Binding a bacterial resolvase domain protein with a minibinder

A surface that mixes exposed hydrocarbon with charged groups and open backbone poses a double problem: a partner must cover the greasy patches while replacing the water around each polar group it buries. Here that surface belongs to a bacterial resolvase domain protein, and the partner is an 89-residue minibinder. Every structure and outcome comes from structure prediction, and no binding has been measured.

Target sequence: MENCKFVSYLRVSTVRQGTSGLGLEAQRAAVAVFLNGGDWILVQEVLEVESGKSNDRPALATALKLCRKHRATLVIAKLDRLARNVAFISNLMESGVEFVAVDMPQANRFVVHILAAVAEQEAEAT

Starting binder: MSLRNKIILLFFFAKTAKSKKERRRLKKEARKVAREYHRENMRYVESASDNARIRVINEPRLMILSKKEARRMLNKLFREFMASVDAIQ

The predicted pose of the binder on its target:
Amino acid sequence: MENCKFVSYLRVSTVRQGTSGLGLEAQRAAVAVFLNGGDWILVQEVLEVESGKSNDRPALATALKLCRKHRATLVIAKLDRLARNVAFISNLMESGVEFVAVDMPQANRFVVHILAAVAEQEAEAT
Amino acid sequence: MSLRNKIILLFFFAKTAKSKKERRRLKKEARKVAREYHRENMRYVESASDNARIRVINEPRLMILSKKEARRMLNKLFREFMASVDAIQ
């Protein structure tokens, strides 16, 4: 079987006392559950640290470069508030990178890739 | 933008729409794109020979299906997605 390659994209806000790490650990767990039991390679986990004042997403740019380099699918742990971010959506759309969002199982189950149809006796002609 | 990516985004936008009118419009568009995607997948499967092995990725699962199994799976997933769209409030 071929291995699926993934890059995970996680995000946290700037650190607040009393809430450190909890959201990140939940996102890691959600991605781990999503990937569990499949033939997959997690190429890299990429973490975005968001401030309240910037729309820059340098970690997204890194994640997209990794996806293109490895022909990997981007796994977005939580798409919730990101989908309304014009810069995020524009970058994702322009990238041509295939993605899934862990928090959207109904869409994920439907959106399959059909790779090839091969007869059992067919030899590669190219 | 791929039809796959468009489906994911439309479903999310419909779930998070702020008005009933916008939600209805987005649900309608999601169903339209889903029908197009399903039709394209079914054409590909139906064009395969009867003894073909069809490789399908439903991230993170890789499956190797007969033509009959692929047809059955695609129809099931389409019906389930359409029901999920209908359930958005």

The binder meets the target with three helices and a short stretch of strands and loops. Each round mutates the running best, initially the starting design.

Round 1 combines F13W, A17L and E59D, and predicted affinity is essentially unchanged. In the first helix, Trp13 adds a hydrogen bond to the target's Ala83 backbone and reaches its Ile89, while loop residue Leu17 only grazes its Arg84. The shorter Asp59 loses a hydrogen bond to target Thr73. Gains and losses may cancel, and the starting design stays.

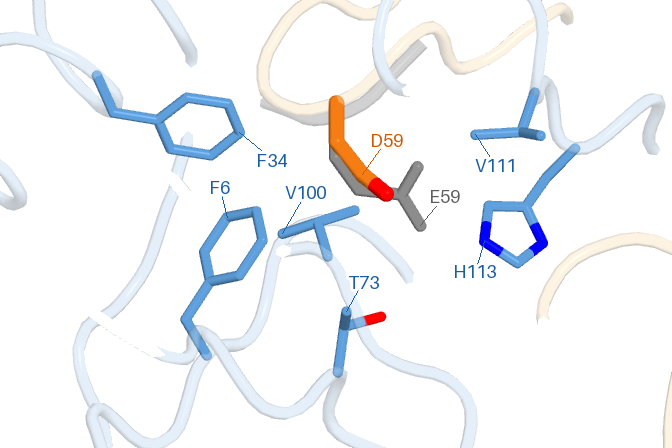
E59D, with the old side chain gray, the new one orange and target residues, including Phe6 and Thr73, blue. The close-ups each come from a single predicted structure, whose polar contacts are dashed; the text follows the consensus of the predictions, so the two can differ.

Round 2 makes Y44K in the second helix, and computed binding goes up sharply. The tyrosine touches target Ile114 and Ala116 and hydrogen-bonds to the Ala117 backbone; lysine keeps only Ile114. Binder Val45 and Val56 now also reach Ile114, so removing the ring may let the binder settle around that side chain. Y44K is carried forward.

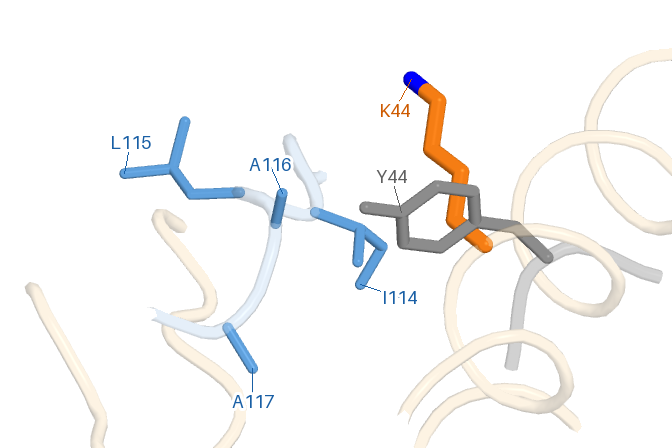
Y44K beside target Ile114, Ala116 and Ala117.

Round 3 tries E59I in the loop after the first strand, and predicted affinity decreases. Isoleucine keeps target Phe6 and adds Phe34 and Val100, but cannot hydrogen-bond to Thr73. Since aspartate also loses that bond with no net penalty in round 1, the carboxylate itself may be what suits this position.

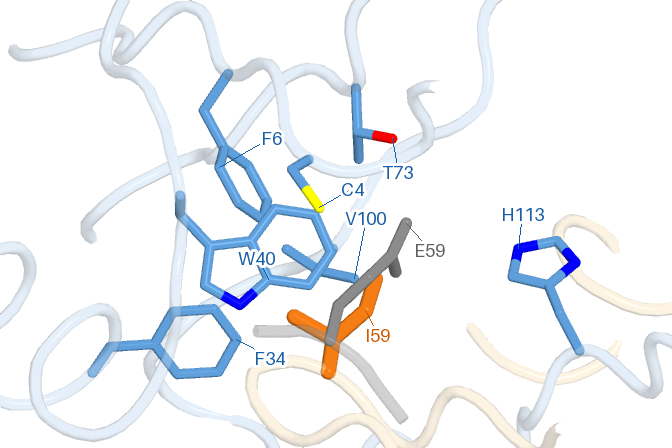
E59I among target Phe6, Phe34, Thr73 and Val100.

Round 4 introduces R4Y, I8M and L77W, and the variant is far inferior by the score. Met8 and Trp77, in the first and third helices, touch more of the target. Tyr4, however, forfeits arginine's salt bridge to target Glu98 and its hydrogen bonds to His113 and the Phe99 and Val111 backbone. Extra packing probably cannot repay that loss, though no mutation is isolated.

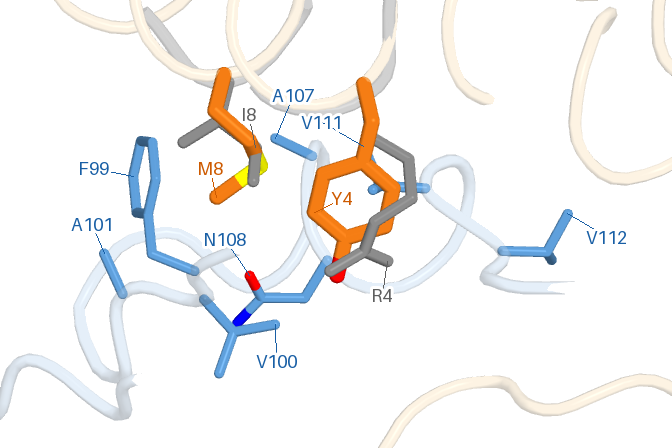
R4Y and I8M near target Phe99, Val100 and Val111.

Round 5 brings F12M, R55S and I57L, and the result is expected to be a stronger binder. Flexible Met12 retains the first helix's contacts with target Leu79, Ala83 and Met104. On the strand, Ser55 preserves backbone pairing with target Leu115, and Leu57 adds packing against target Cys4 and His113. A closer fit is plausible, but credit cannot be divided. All three join the running best.

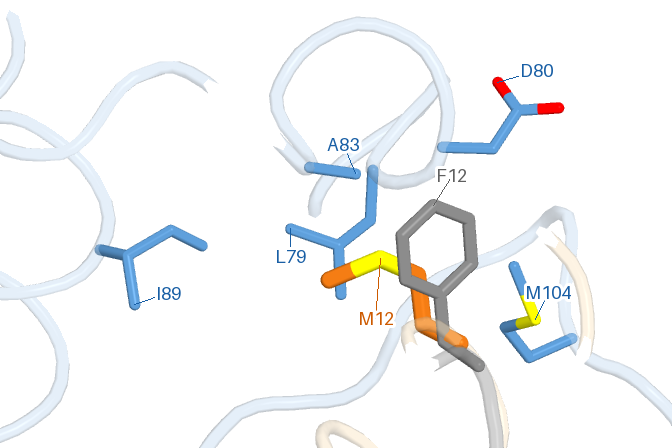
F12M facing target Leu79, Ala83 and Met104.

Round 6, with S2N, A52R and F81W, underperforms in silico. Near the binder's amino terminus, Asn2 loses serine's hydrogen bond to target Glu98, and Arg52 on the strand makes little contact. Trp81 adds target Gln106, but its helical neighbour Leu77 leaves target Phe110. Either loss could contribute.

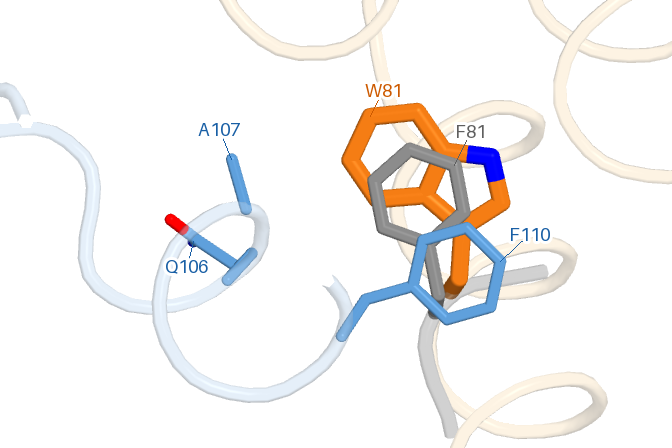
F81W beside target Gln106, Ala107 and Phe110.

Round 7 tests L57F, L77M and F78Y, and computed binding holds about level. Phe57 keeps the backbone pairing with target His113, while Met77 and Tyr78 in the third helix still cover target Phe110. These positions seem to tolerate other large, mostly nonpolar side chains, but the running best is unchanged.

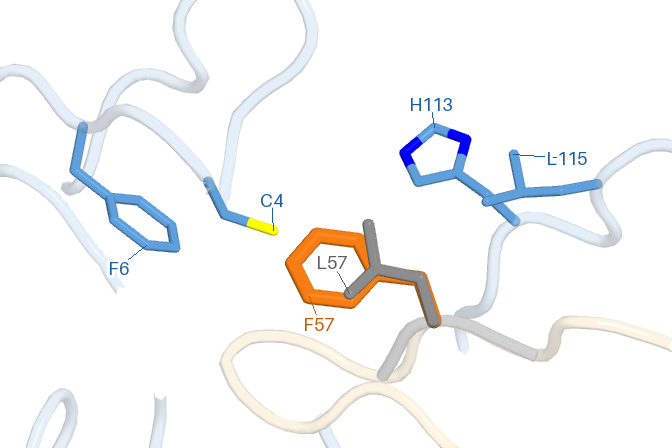
L57F with target Cys4, His113 and Leu115.

Round 8 places V56P in the first strand, and predicted affinity decreases. Valine touches target Val112 and Ile114, proline only the former. The pairing also slips by two residues, so that binder Ser55 replaces Leu57 opposite target His113. Proline lacks an amide hydrogen and restricts the backbone, which probably disfavors the original alignment.

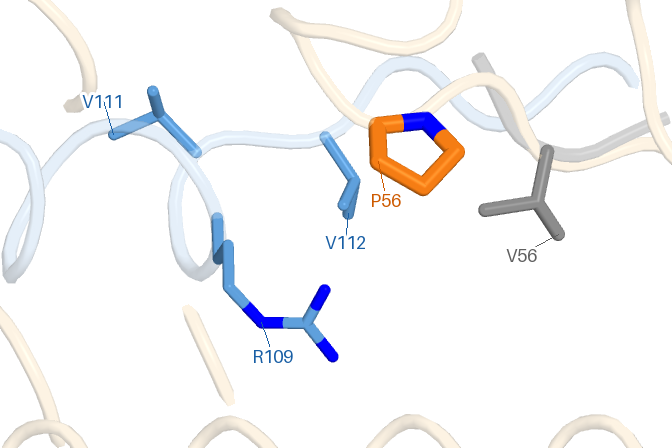
V56P near target Arg109, Val111 and Val112, with the old binder laid onto the new pose.

Round 9 combines F11S, L57N, E59Q and F81L, and computed binding goes down steeply. Ser11 abandons the target patch of Met104, Gln106 and Ala107, and Leu81 also loses Ala107. Asn57 no longer pairs with target His113, Gln59 drops the bond to target Thr73, and the binder shifts. Stripping hydrophobic surface from several places at once is a likely cause.

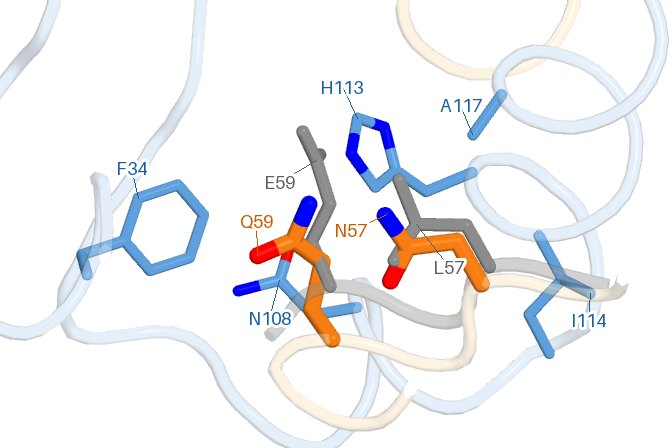
E59Q and L57N near target Phe34 and His113, with the old binder laid onto the new pose.

Round 10 makes N51L in the loop before the strand, and the variant is expected to be a much weaker binder. Neither residue has a lasting contact with the target, so local contacts do not explain this. The strand slips again and binder Val56 leaves target Ile114, suggesting that asparagine, often favored in turns, helps position the strand.

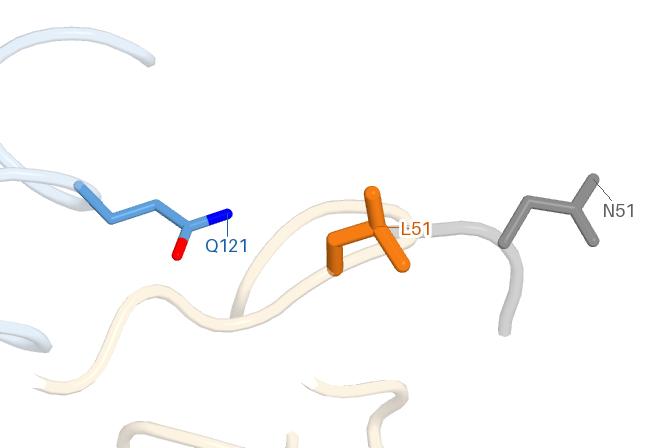
N51L and target Gln121, with the old binder laid onto the new pose.

Round 11 introduces A34I, E59L and S84Y, and predicted affinity decreases greatly. Beforehand, the small helical residues Ala34 and Ser84 sit against target Phe110 and Gln106, respectively, and binder Glu59 bonds to target Thr73. The variant cannot be placed reliably, so crowding and loss of the carboxylate remain conjectures.

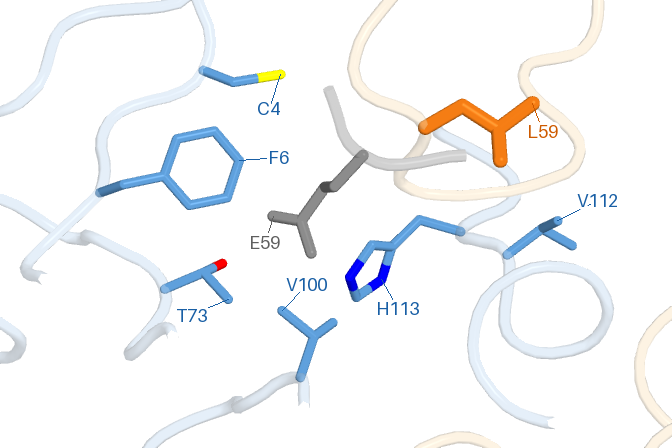
E59L near target Phe6, Thr73 and His113, with the variant laid onto the earlier pose.

Round 12 tries I54Y in the first strand, which is inferior by the score. Isoleucine only brushes target Ile114, and tyrosine finds no lasting partner. The harm appears indirect: binder Val56 loses target Ile114, and binder Leu57 loses its backbone bond to target His113.

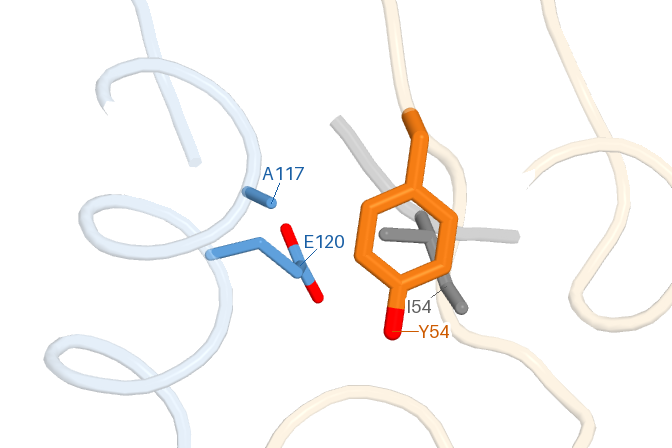
I54Y near target Ala117 and Glu120, with the old binder laid onto the new pose.

Round 13, comprising M1V, F13K, A34Y and F78Y, underperforms badly in silico. The original residues make nonpolar contacts with target Met93, Ile89 and Phe110, but the variant yields no trustworthy arrangement to compare. Tyr78 is tolerated in round 7, so suspicion falls on the others, including another enlargement of binder Ala34.

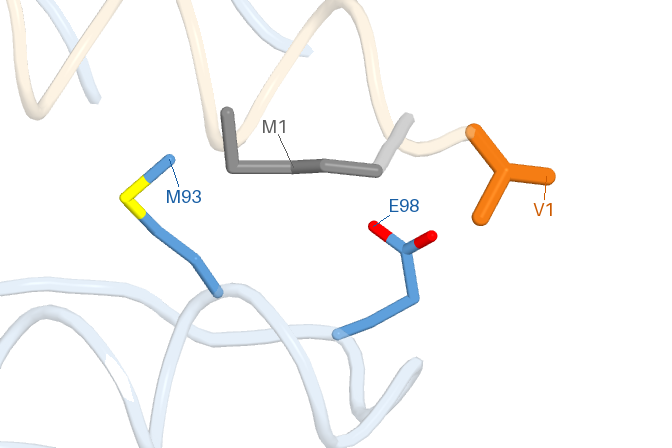
M1V near target Met93 and Glu98, with the variant laid onto the earlier pose.

Round 14 brings K18R, S47R, N58Q and P60G, and predicted affinity increases. Gly60 trades proline's packing on target residues such as Phe34 and Trp40 for a backbone hydrogen bond to Asp39, and binder Glu59 gains one to target Trp40. Arg18 stays against target Arg84 despite their like charges, Arg47 has no lasting contact, and Gln58 retains the bond to the target's Arg109 backbone. A more pliable loop may explain the gain, though the effects are not separated. All four are kept.

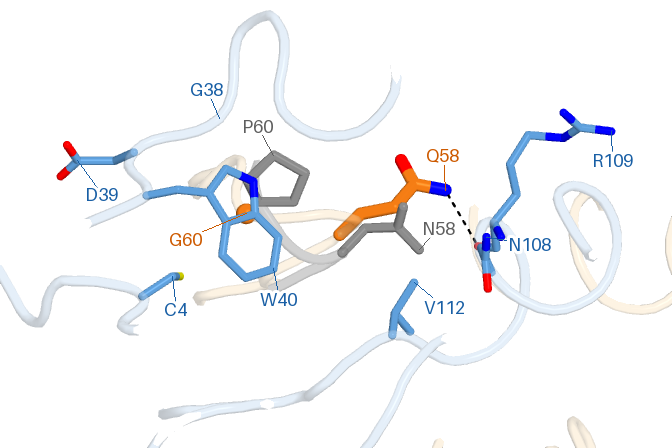
P60G and N58Q with target Asp39, Trp40 and Arg109.

Round 15 tests R4F, N5F and Y37N, and the variant is far inferior by the score. All three original side chains reach from helices to hydrogen-bond with target backbone, Tyr37 doing so at target Val112. No dependable complex emerges, but phenylalanine cannot make such bonds, and asparagine is probably too short to replace tyrosine.

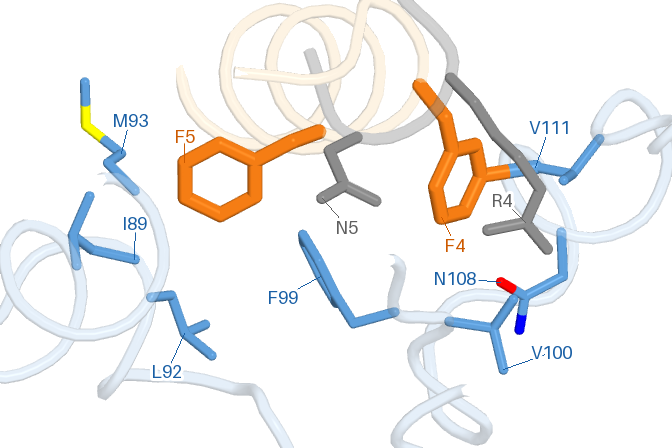
R4F and N5F near target Met93, Phe99 and Val111.

Round 16 makes N5L in the first helix, and computed binding goes down. Leucine still rests on target Phe99 but loses the hydrogen bond to the Val97 backbone, and binder Arg4 loses its bond to Phe99. The amide apparently supplies a positioning that similar bulk cannot.

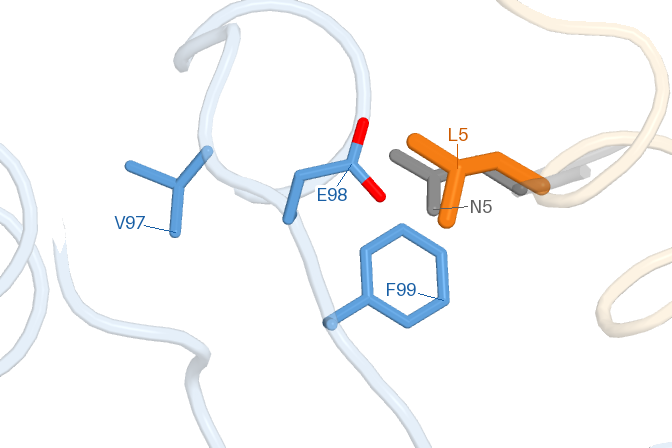
N5L beside target Val97, Glu98 and Phe99.

Round 17 combines F11H, Y37W, L57S and L77F, and the result is expected to be a far weaker binder. Trp37 loses all of tyrosine's contacts, and Ser57 gives up the pairing with target His113. His11 loses target Gln106, while Phe77 scarcely reaches target Phe110. With all three helices and the strand affected, no single mutation can be blamed.

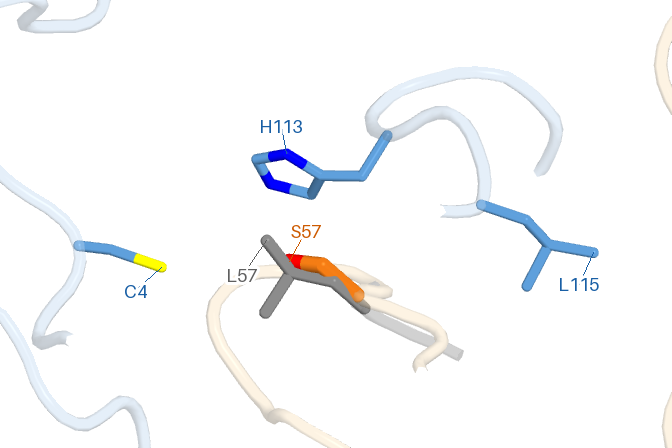
L57S with target Cys4, His113 and Leu115.

The best design overall comes from round 14 and carries F12M, K18R, Y44K, S47R, R55S, I57L, N58Q and P60G. Its interface is modelled with confidence, and its predicted affinity is far above that of the start.

Final binder: MSLRNKIILLFMFAKTARSKKERRRLKKEARKVAREYHRENMRKVERASDNARISVLQEGRLMILSKKEARRMLNKLFREFMASVDAIQ

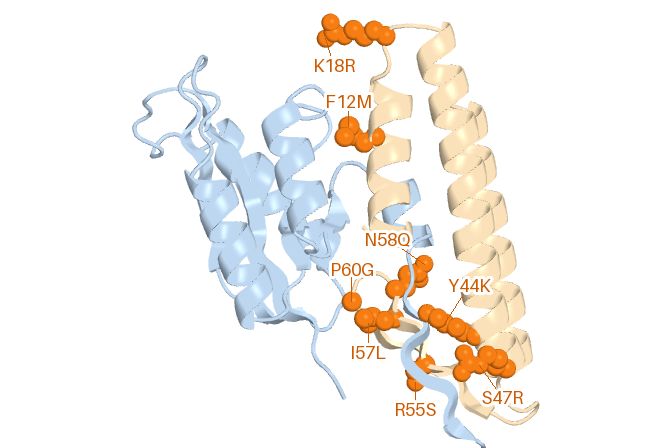
The final complex, with the target pale blue, the binder pale orange and side chains that differ from the start as orange spheres.

The predictions favor a binder that sets precise hydrogen bonds within broad nonpolar packing. Binder Arg4, Asn5 and Tyr37 bond to target backbone, with Arg4 also pairing with target Glu98. Hydrophobic side chains at binder positions 11 to 13 cover the target's Met104 and Ile89, while large ones at 77, 78 and 81 join a small Ala34 around its Phe110. Lysine is strongly preferred to tyrosine at 44, beside target Ile114.

The predictions also favor a strand aligned with target His113 and Leu115, carrying valine at 56 and a large hydrophobe at 57. Asn51 precedes it, and a loop with an acid at 59, and possibly glycine at 60, follows. The changes to avoid are swapping the polar anchors for hydrophobes, stripping nonpolar bulk from the contact faces, and disturbing the strand with Leu51, Tyr54 or Pro56, two of which matter despite making no lasting contact with the target.